Q: The target is a Fido domain-containing protein from Weissella, possibly just one domain of it: MNQVKYLTAAEVLHLNETAIATLGGGNAGVQSPRAFEVVITQPQQIVFGQEMYPTIWLKAAYMMQQIVKTPVFVDGSKRTAMLVVQTFLTANGYDPTPDFFEDVQAFTIEVTQTSNTEAVMATIADWLASVFTER
The starting design is a 70-residue minibinder: PPERHRFMLEFLRRVADAFGFTDPEELDEMLRILRRYLETNPDASIDELKIFVYQIIILFSLKSSAFPDD

This is the structural model for those sequences.
């Protein structure tokens, strides 16, 4: 019934292309095909009948963290991560609030400066939940 | 369709204003980007267009980042 709508590989690559084309600054494209495949598939992973990322916020946080912290794309990692998160959440019935736009720059910098850990991922998920609203 | 274009351009103005974008030159750039997208994507749904408006605003929010995109 409340099935999550996941972004396809083509959709995520298109967001990287959009990020580069809209204001310029670098080259679009996948740097690591393996990391790219994992970002696409991991949010929907089920192990022993349990979702690895059981809330939409953790799914979005996982994608944001991996796109920022690993060399998924040639360029535009921060921009692409935020387009992916917004597009994913909006496709699933959540819209950004004014607080999201006020906070996004500072929070993205913080993510780049923190460890690639599950504890940080939970912090990202909590922030996303606080700055998006159900449509 | 001129009504769809007008509606979406006005939507961008309202969203940008609500989110604190007050520089008229920056708003004009956002409007130009949306207008070009409307012209090259005549079959895009209203939902797709709203998502693109949010993408524009995100990209402009990140434009002055202290950490240029890697």
């Amino acid at each position: 019934m409340n099935q999550v709508k996941y972004l396809t590989a083509a959709e995520v690559l298109h967001l990287n292309e959009t990020a580069i084309a809209t204001l310029g600054g670098g080259n679009a494209g996948v740097q690591s095909p393996r990391a790219f495949e994992v970002v696409i598939t991991q949010p929907q992973q089920i192990v022993f009948g349990q979702e690895m990322y059981p809330t939409i916020w953790l799914k979005a946080a996982y994608m944001m963290q991996q796109i920022v912290k690993t060399p998924v794309f040639v360029d535009g990692s921060k921009r692409t991560a935020m387009l992916v998160v917004q597009t994913f959440l909006t496709a699933n019935g959540y819209d950004p609030t004014p607080d999201f736009f006020e906070d996004v720059q500072a929070f993205t910098i913080e993510v780049t400066q923190t460890s690639n850990t599950e504890a940080v991922m939970a912090t990202i998920a909590d922030w996303l939940a606080s700055v998006f609203t159900e449509r | 369709p001129p009504e769809r274009h007008r509606f979406m351009l006005e939507f961008l103005r309202r969203v940008a204003d609500a989110f604190g974008f007050t520089d008229p030159e920056e708003l004009d750039e956002m409007l130009r980007i949306l207008r070009r997208y409307l012209e090259t994507n005549p079959d895009a749904s209203i939902d797709e267009l709203k998502i693109f408006v949010y993408q524009i605003i995100i990209l402009f929010s990140l434009k002055s980042s202290a950490f240029p995109d890697d």
Where does it sit?

A: On a largely helical site that mixes nonpolar and charged side chains. Every structure and binding outcome here is computed, not measured.

Q: Round 1 is I51R/L62F. Binder Ile51 touches target Thr87 and Thr90, and binder Leu62 touches target Arg79, Met82, Val104 and Gln105. What is the impact on binding strength?

A: Predicted strength decreases, so the starting design remains the template, the best so far. Arg51 keeps only target Thr90, while Phe62 trades target Val104 for Lys78 and Thr108. This round cannot separate their effects.

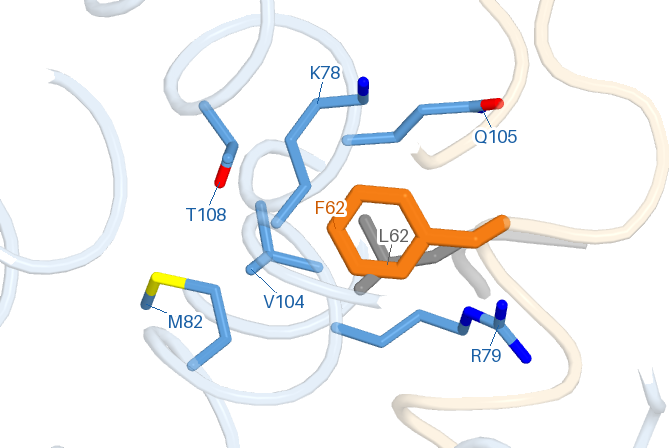
L62F near target Arg79, Met82 and Gln105, with the old side chain gray, the new one orange and target residues blue. Here and below, any dashes link polar atoms that lie close in one sampled model; the text follows the consensus of the predictions, so the two can differ.

Q: Round 2 is L59D/L62P. Both leucines touch target Arg79, and Leu59 also meets target Ala19, Thr22 and Leu83. Is it true that this would impair recognition?

A: True, predicted recognition is far worse, and the template stays. The variant cannot be placed reliably. Aspartate probably buries a charge, and proline may disrupt the binder's third helix, which supplies most of the interface.

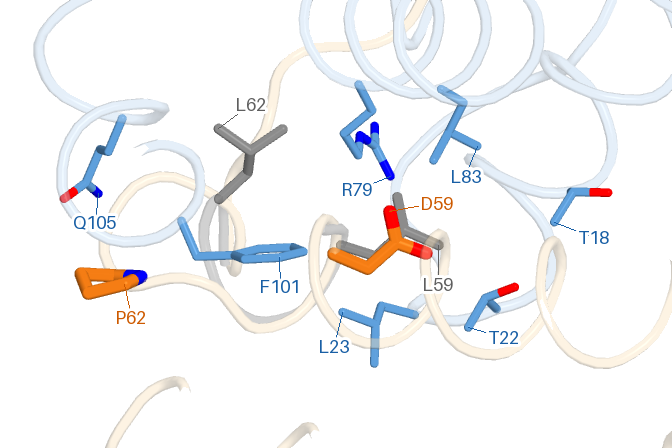
L59D/L62P laid onto the template's pose, near target Thr22, Arg79 and Leu83.

Q: Round 3 is D47L, at a third-helix position with no consistent target contact. How does its affinity compare with the template's?

A: It is predicted to outperform the template, and replaces it. Leu47 only grazes target Thr90 and Arg135, and binder Pro68 loses a backbone hydrogen bond to target Lys78. These contacts do not explain the gain.

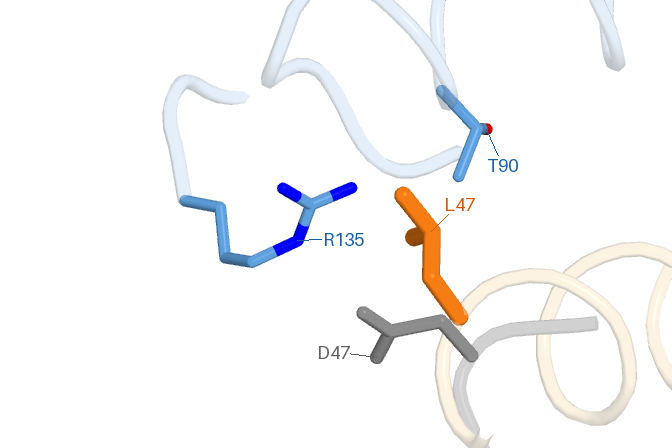
D47L beside target Thr90 and Arg135.

Q: Round 4 is L62F alone, replacing the leucine against target Arg79, Met82, Val104 and Gln105. Will the binder engage more strongly?

A: No, about as strongly in the prediction, so leucine stays. The ring gains target Lys78 and loses Val104. That suggests I51R caused the decline in round 1, although the template has since changed.

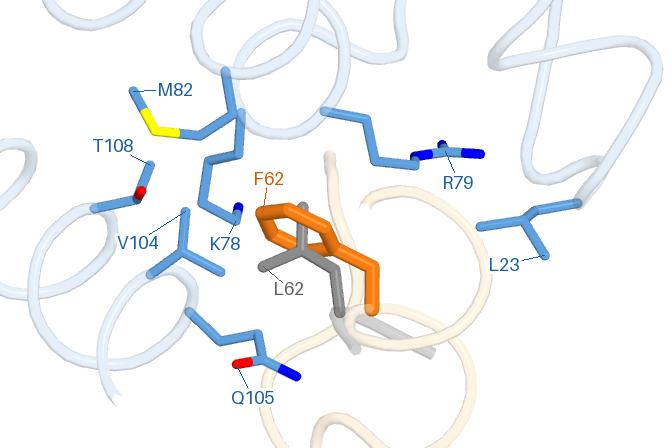
L62F among target Lys78, Arg79, Met82 and Val104.

Q: Round 5 is I57M. Binder Ile57, in the third helix, rests against target Phe101. What's the predicted effect?

A: Positive, and this becomes the template. Met57 touches the same residue. Its flexible, unbranched side chain may fit the aromatic ring better, and methionine generally suits helices.

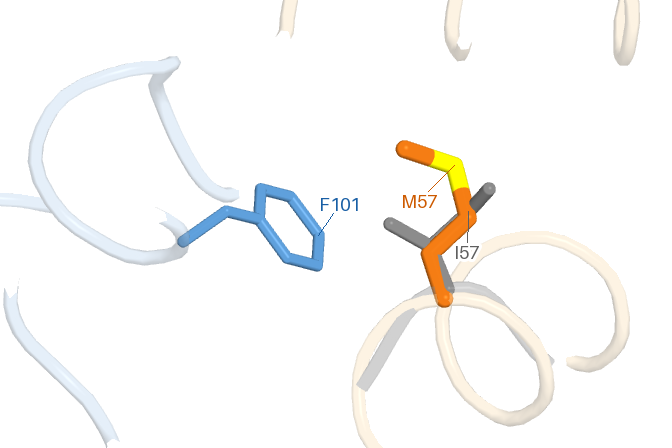
I57M beside target Phe101.

Q: Round 6 is F19A/P68V. Binder Phe19, in the first helix, contacts target Thr97, Pro98 and Phe101, while Pro68, in the binder's tail, grazes target Lys78. What happens to binding strength?

A: Predicted strength increases, and both mutations join the template. Binder Ala19 keeps only target Phe101, and Val68 has no lasting contact. Binder Tyr54 gains target Asp95, and binder Ser61 hydrogen-bonds to the backbone of target Phe101. Removing the bulky ring may let the third helix settle, but neither mutation can be credited alone.

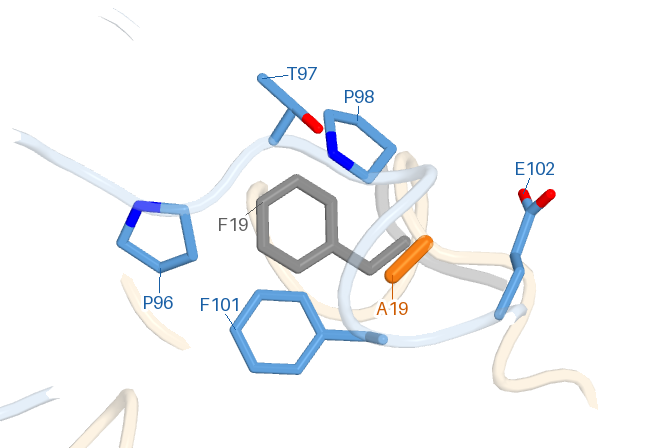
F19A near target Thr97, Pro98 and Phe101.

Q: Round 7 is F52Y/S64A, both in the third helix. Phe52 brushes target Thr18, and Ser64 hydrogen-bonds to target Gln105. Would this impair recognition?

A: No, predicted recognition stays steady, and the template is unchanged. Tyr52 has no persistent contact, and Ala64 only skims target Gln105. The lost hydrogen bond seems to matter little, perhaps because water can replace it.

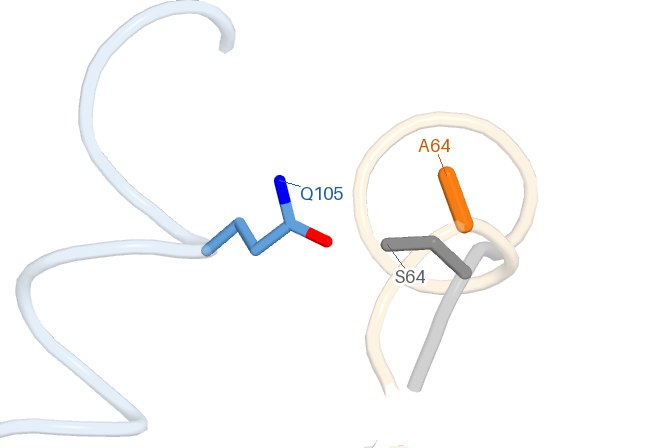
S64A beside target Gln105.

Q: Round 8 is M57L/S64A, changing the residues that meet target Phe101 and Gln105, respectively. How does its affinity compare?

A: It closely matches the template in the prediction and is not kept. Leu57 still lies against target Phe101, while Ala64 again gives up the hydrogen bond. Leucine, like methionine, lacks isoleucine's branch next to the backbone, which may be why both suit this helical position.

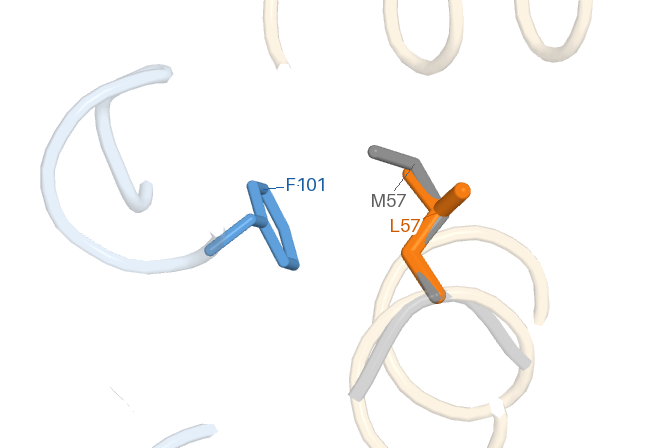
M57L beside target Phe101.

Q: Round 9 is T40Q/L62F. Binder Thr40, in the second helix, has no regular contact, while Leu62 occupies the patch around target Met82. Will the binder engage more strongly?

A: No, about as strongly as modelled, so the template stands. Gln40 stays off the target. Phe62 adds target Lys78 and Thr108, but binder Ile33 and Phe60 lose target Thr22 and Leu23, respectively, possibly offsetting that.

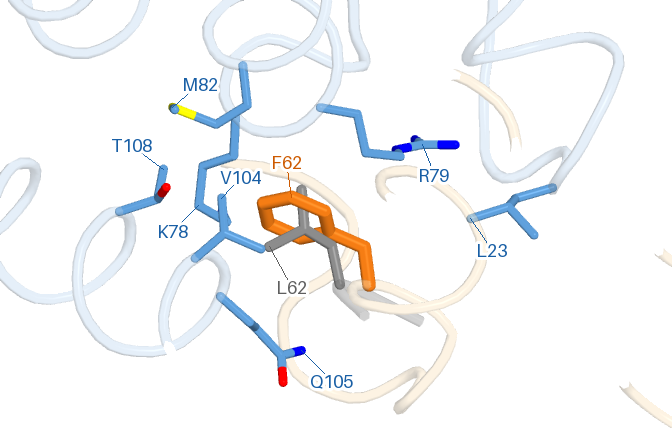
L62F with target Leu23, Lys78, Met82 and Thr108.

Q: Round 10 is A66F. Binder Ala66 ends the third helix without a stable target contact. What's the predicted effect?

A: Neutral, so alanine stays. Phe66 reaches target Leu23 and Arg79, but these peripheral contacts may be too exposed to add much.

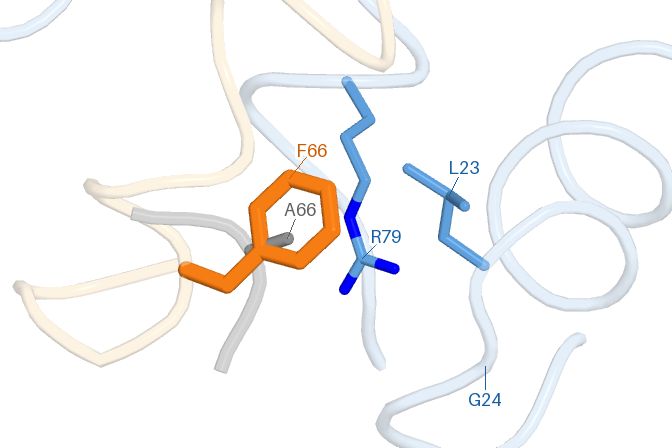
A66F near target Leu23, Gly24 and Arg79.

Q: Round 11 is I51N, replacing the isoleucine against target Thr87 and Thr90. What is the impact on binding strength?

A: Predicted strength is unaffected, and the template stays. Asn51 hydrogen-bonds to target Gln86, while binder Gln55 loses its bond to target Thr87 and binder Tyr54 leaves target Thr90. This looks like an even trade. Since a polar residue is tolerated, any trouble with arginine here probably comes from its size or charge.

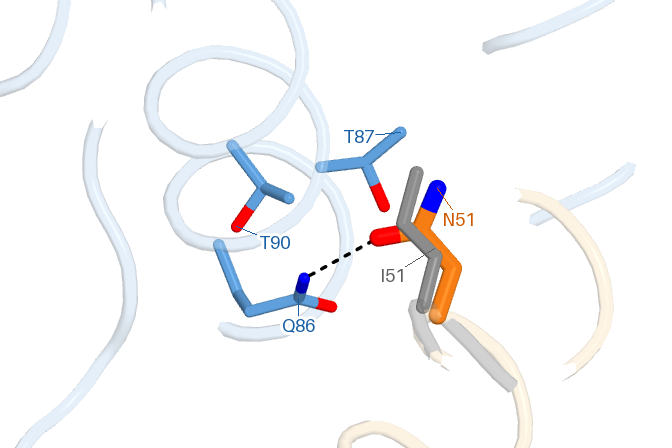
I51N near target Gln86, Thr87 and Thr90.

Q: Round 12 is F60Y. Binder Phe60 leans from the third helix onto target Leu23. Would recognition suffer?

A: No, it is predicted to hold steady, and phenylalanine stays. Tyr60 keeps that contact, presumably through the shared ring, though binder Ile33 loses target Thr22.

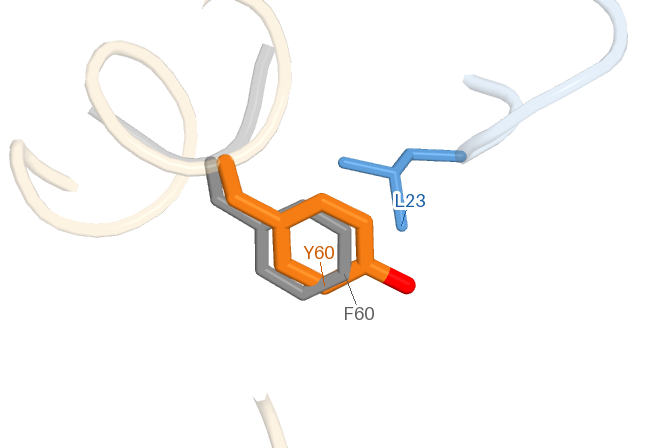
F60Y beside target Leu23.

Q: Round 13 is L62F alone on the current template, where Leu62 still touches target Arg79, Met82, Val104 and Gln105. How does its affinity compare?

A: Predicted affinity is a close match, and leucine remains. Phe62 adds target Lys78 and Thr108, while binder Ile33 loses target Thr22. Leucine apparently fills this patch well enough already.

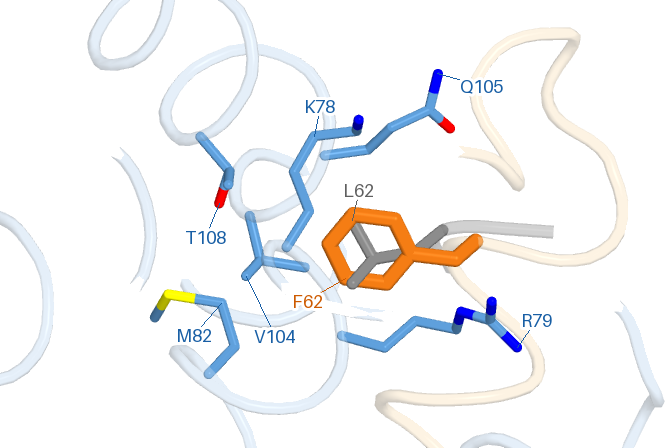
L62F among target Lys78, Met82, Val104 and Thr108.

Q: Round 14 is S61M. Binder Ser61 hydrogen-bonds to the backbone of target Phe101. Will the binder engage more strongly?

A: No, it is expected to engage about as strongly, so serine stays. Met61 lies against target Phe101 and Val104, and its backbone hydrogen-bonds to target Gln105. These contacts may just compensate for the lost hydroxyl.

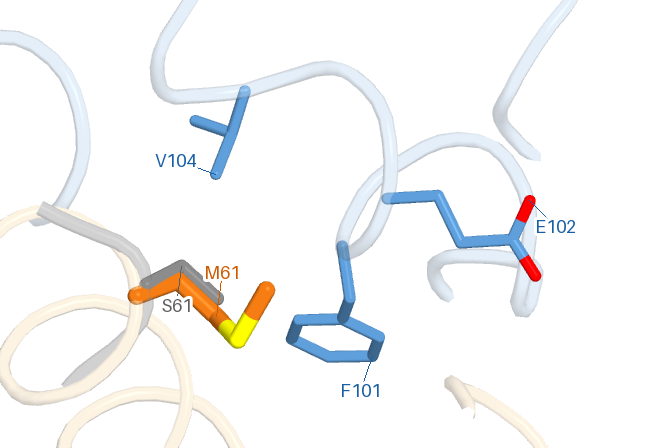
S61M near target Phe101, Glu102 and Val104.

Q: Round 15 is L47Q/I58Q. Binder Leu47 grazes target Thr90 and Arg135, while Ile58, midway along the third helix, nestles among target Met82, Leu83, Gln86, Phe100 and Phe101. What's the predicted effect?

A: Strongly negative, and the template stands. Gln47 hydrogen-bonds to target Arg135 and the Thr90 backbone. Gln58 bonds to target Gln86 and the Leu83 backbone but loses Phe101. Binder Lys50 also loses its salt bridge to target Asp95, along with a like-charge approach to Arg135. Burying an amide in the greasy pocket probably costs more than the new bonds repay, though neither mutation is isolated.

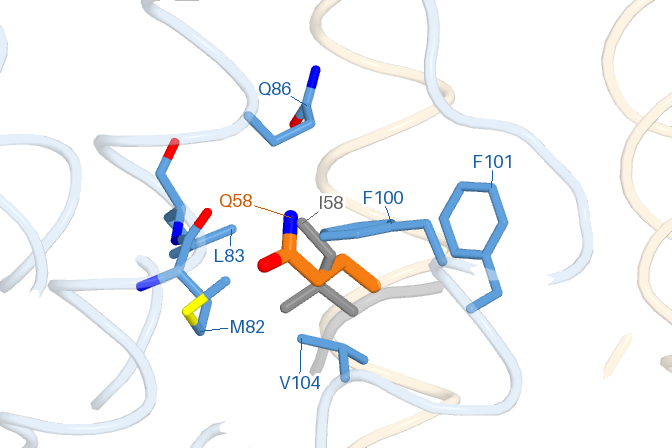
I58Q among target Met82, Leu83, Gln86, Phe100 and Phe101.

Q: Round 16 is S65E. Binder Ser65, late in the third helix, has no dependable contact in this template. What happens to binding strength?

A: Computed strength is unaffected, and serine stays. Glu65 touches target Ile109 and forms a salt bridge with target Lys78. Such a bridge may only repay the cost of stripping water from its charges.

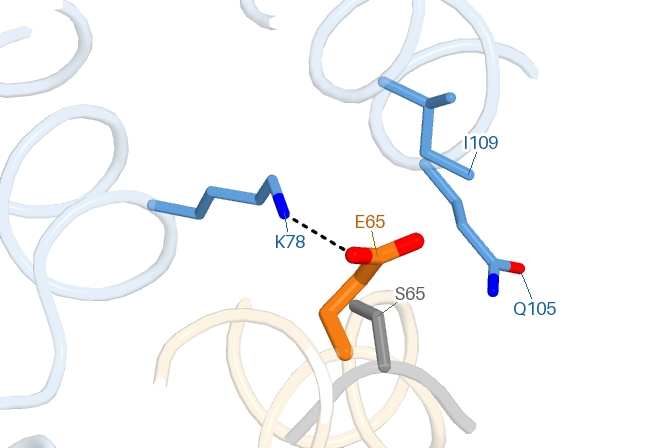
S65E near target Lys78, Gln105 and Ile109.

Q: Round 17 is V15Q/I58T. Binder Val15, in the first helix, brushes target Phe101, and Ile58 fills the pocket beside that ring. Would this impair recognition?

A: No, predicted recognition stays steady, and neither mutation is kept. Gln15 makes no lasting contact. Thr58 retains target Met82, Leu83 and Phe100, while binder Ser61 now rests against target Phe101. Threonine is small and branched like isoleucine, so it may fit where glutamine does not. Binder Lys50 loses its salt bridge here too, so that loss alone is unlikely to explain round 15.

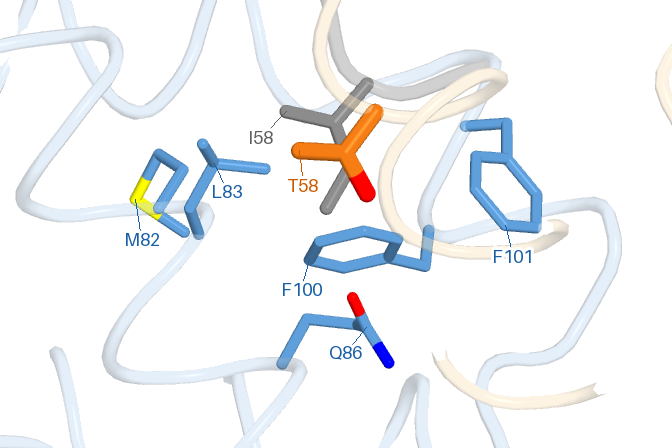
I58T among target Met82, Leu83, Phe100 and Phe101.

Q: Which design is best overall?

A: The template from round 6, carrying F19A/D47L/I57M/P68V. It is predicted to bind far better than the start, with a confidently modelled interface: PPERHRFMLEFLRRVADAAGFTDPEELDEMLRILRRYLETNPDASILELKIFVYQIMILFSLKSSAFVDD

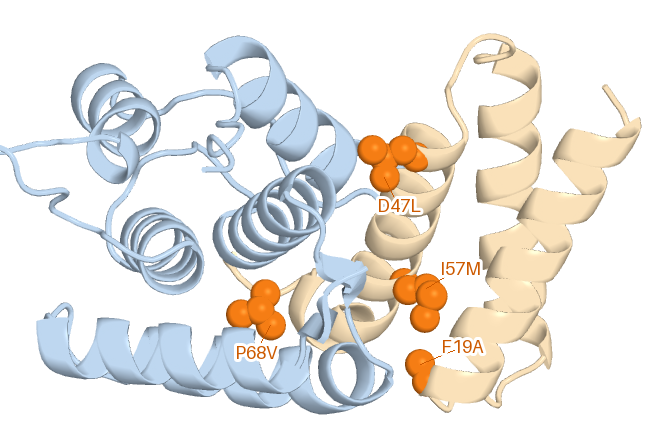
The final complex, with the target pale blue, the binder pale orange and the side chains of F19A/D47L/I57M/P68V as orange spheres.

Q: What does this target want from a binder?

A: The predictions favor a helix that lays nonpolar Ile58, Leu59 and Leu62 over the surface around target Met82 and Leu83. Binder Tyr54 extends that packing, Gln55 and Ser61 add hydrogen bonds, and Asp70 in the tail pairs with target Arg79.

Beside target Phe101, they favor methionine over isoleucine at binder position 57, with leucine apparently acceptable. They also favor leucine over aspartate at 47, and alanine at 19 together with valine at 68. Phenylalanine at 62, asparagine at 51 and, alongside V15Q, threonine at 58 are tolerated, while extra contacts from 65 or 66 bring no predicted gain.

The likely things to avoid, each seen only in a paired mutation, are arginine at 51, glutamine at 58, aspartate at 59 and proline at 62.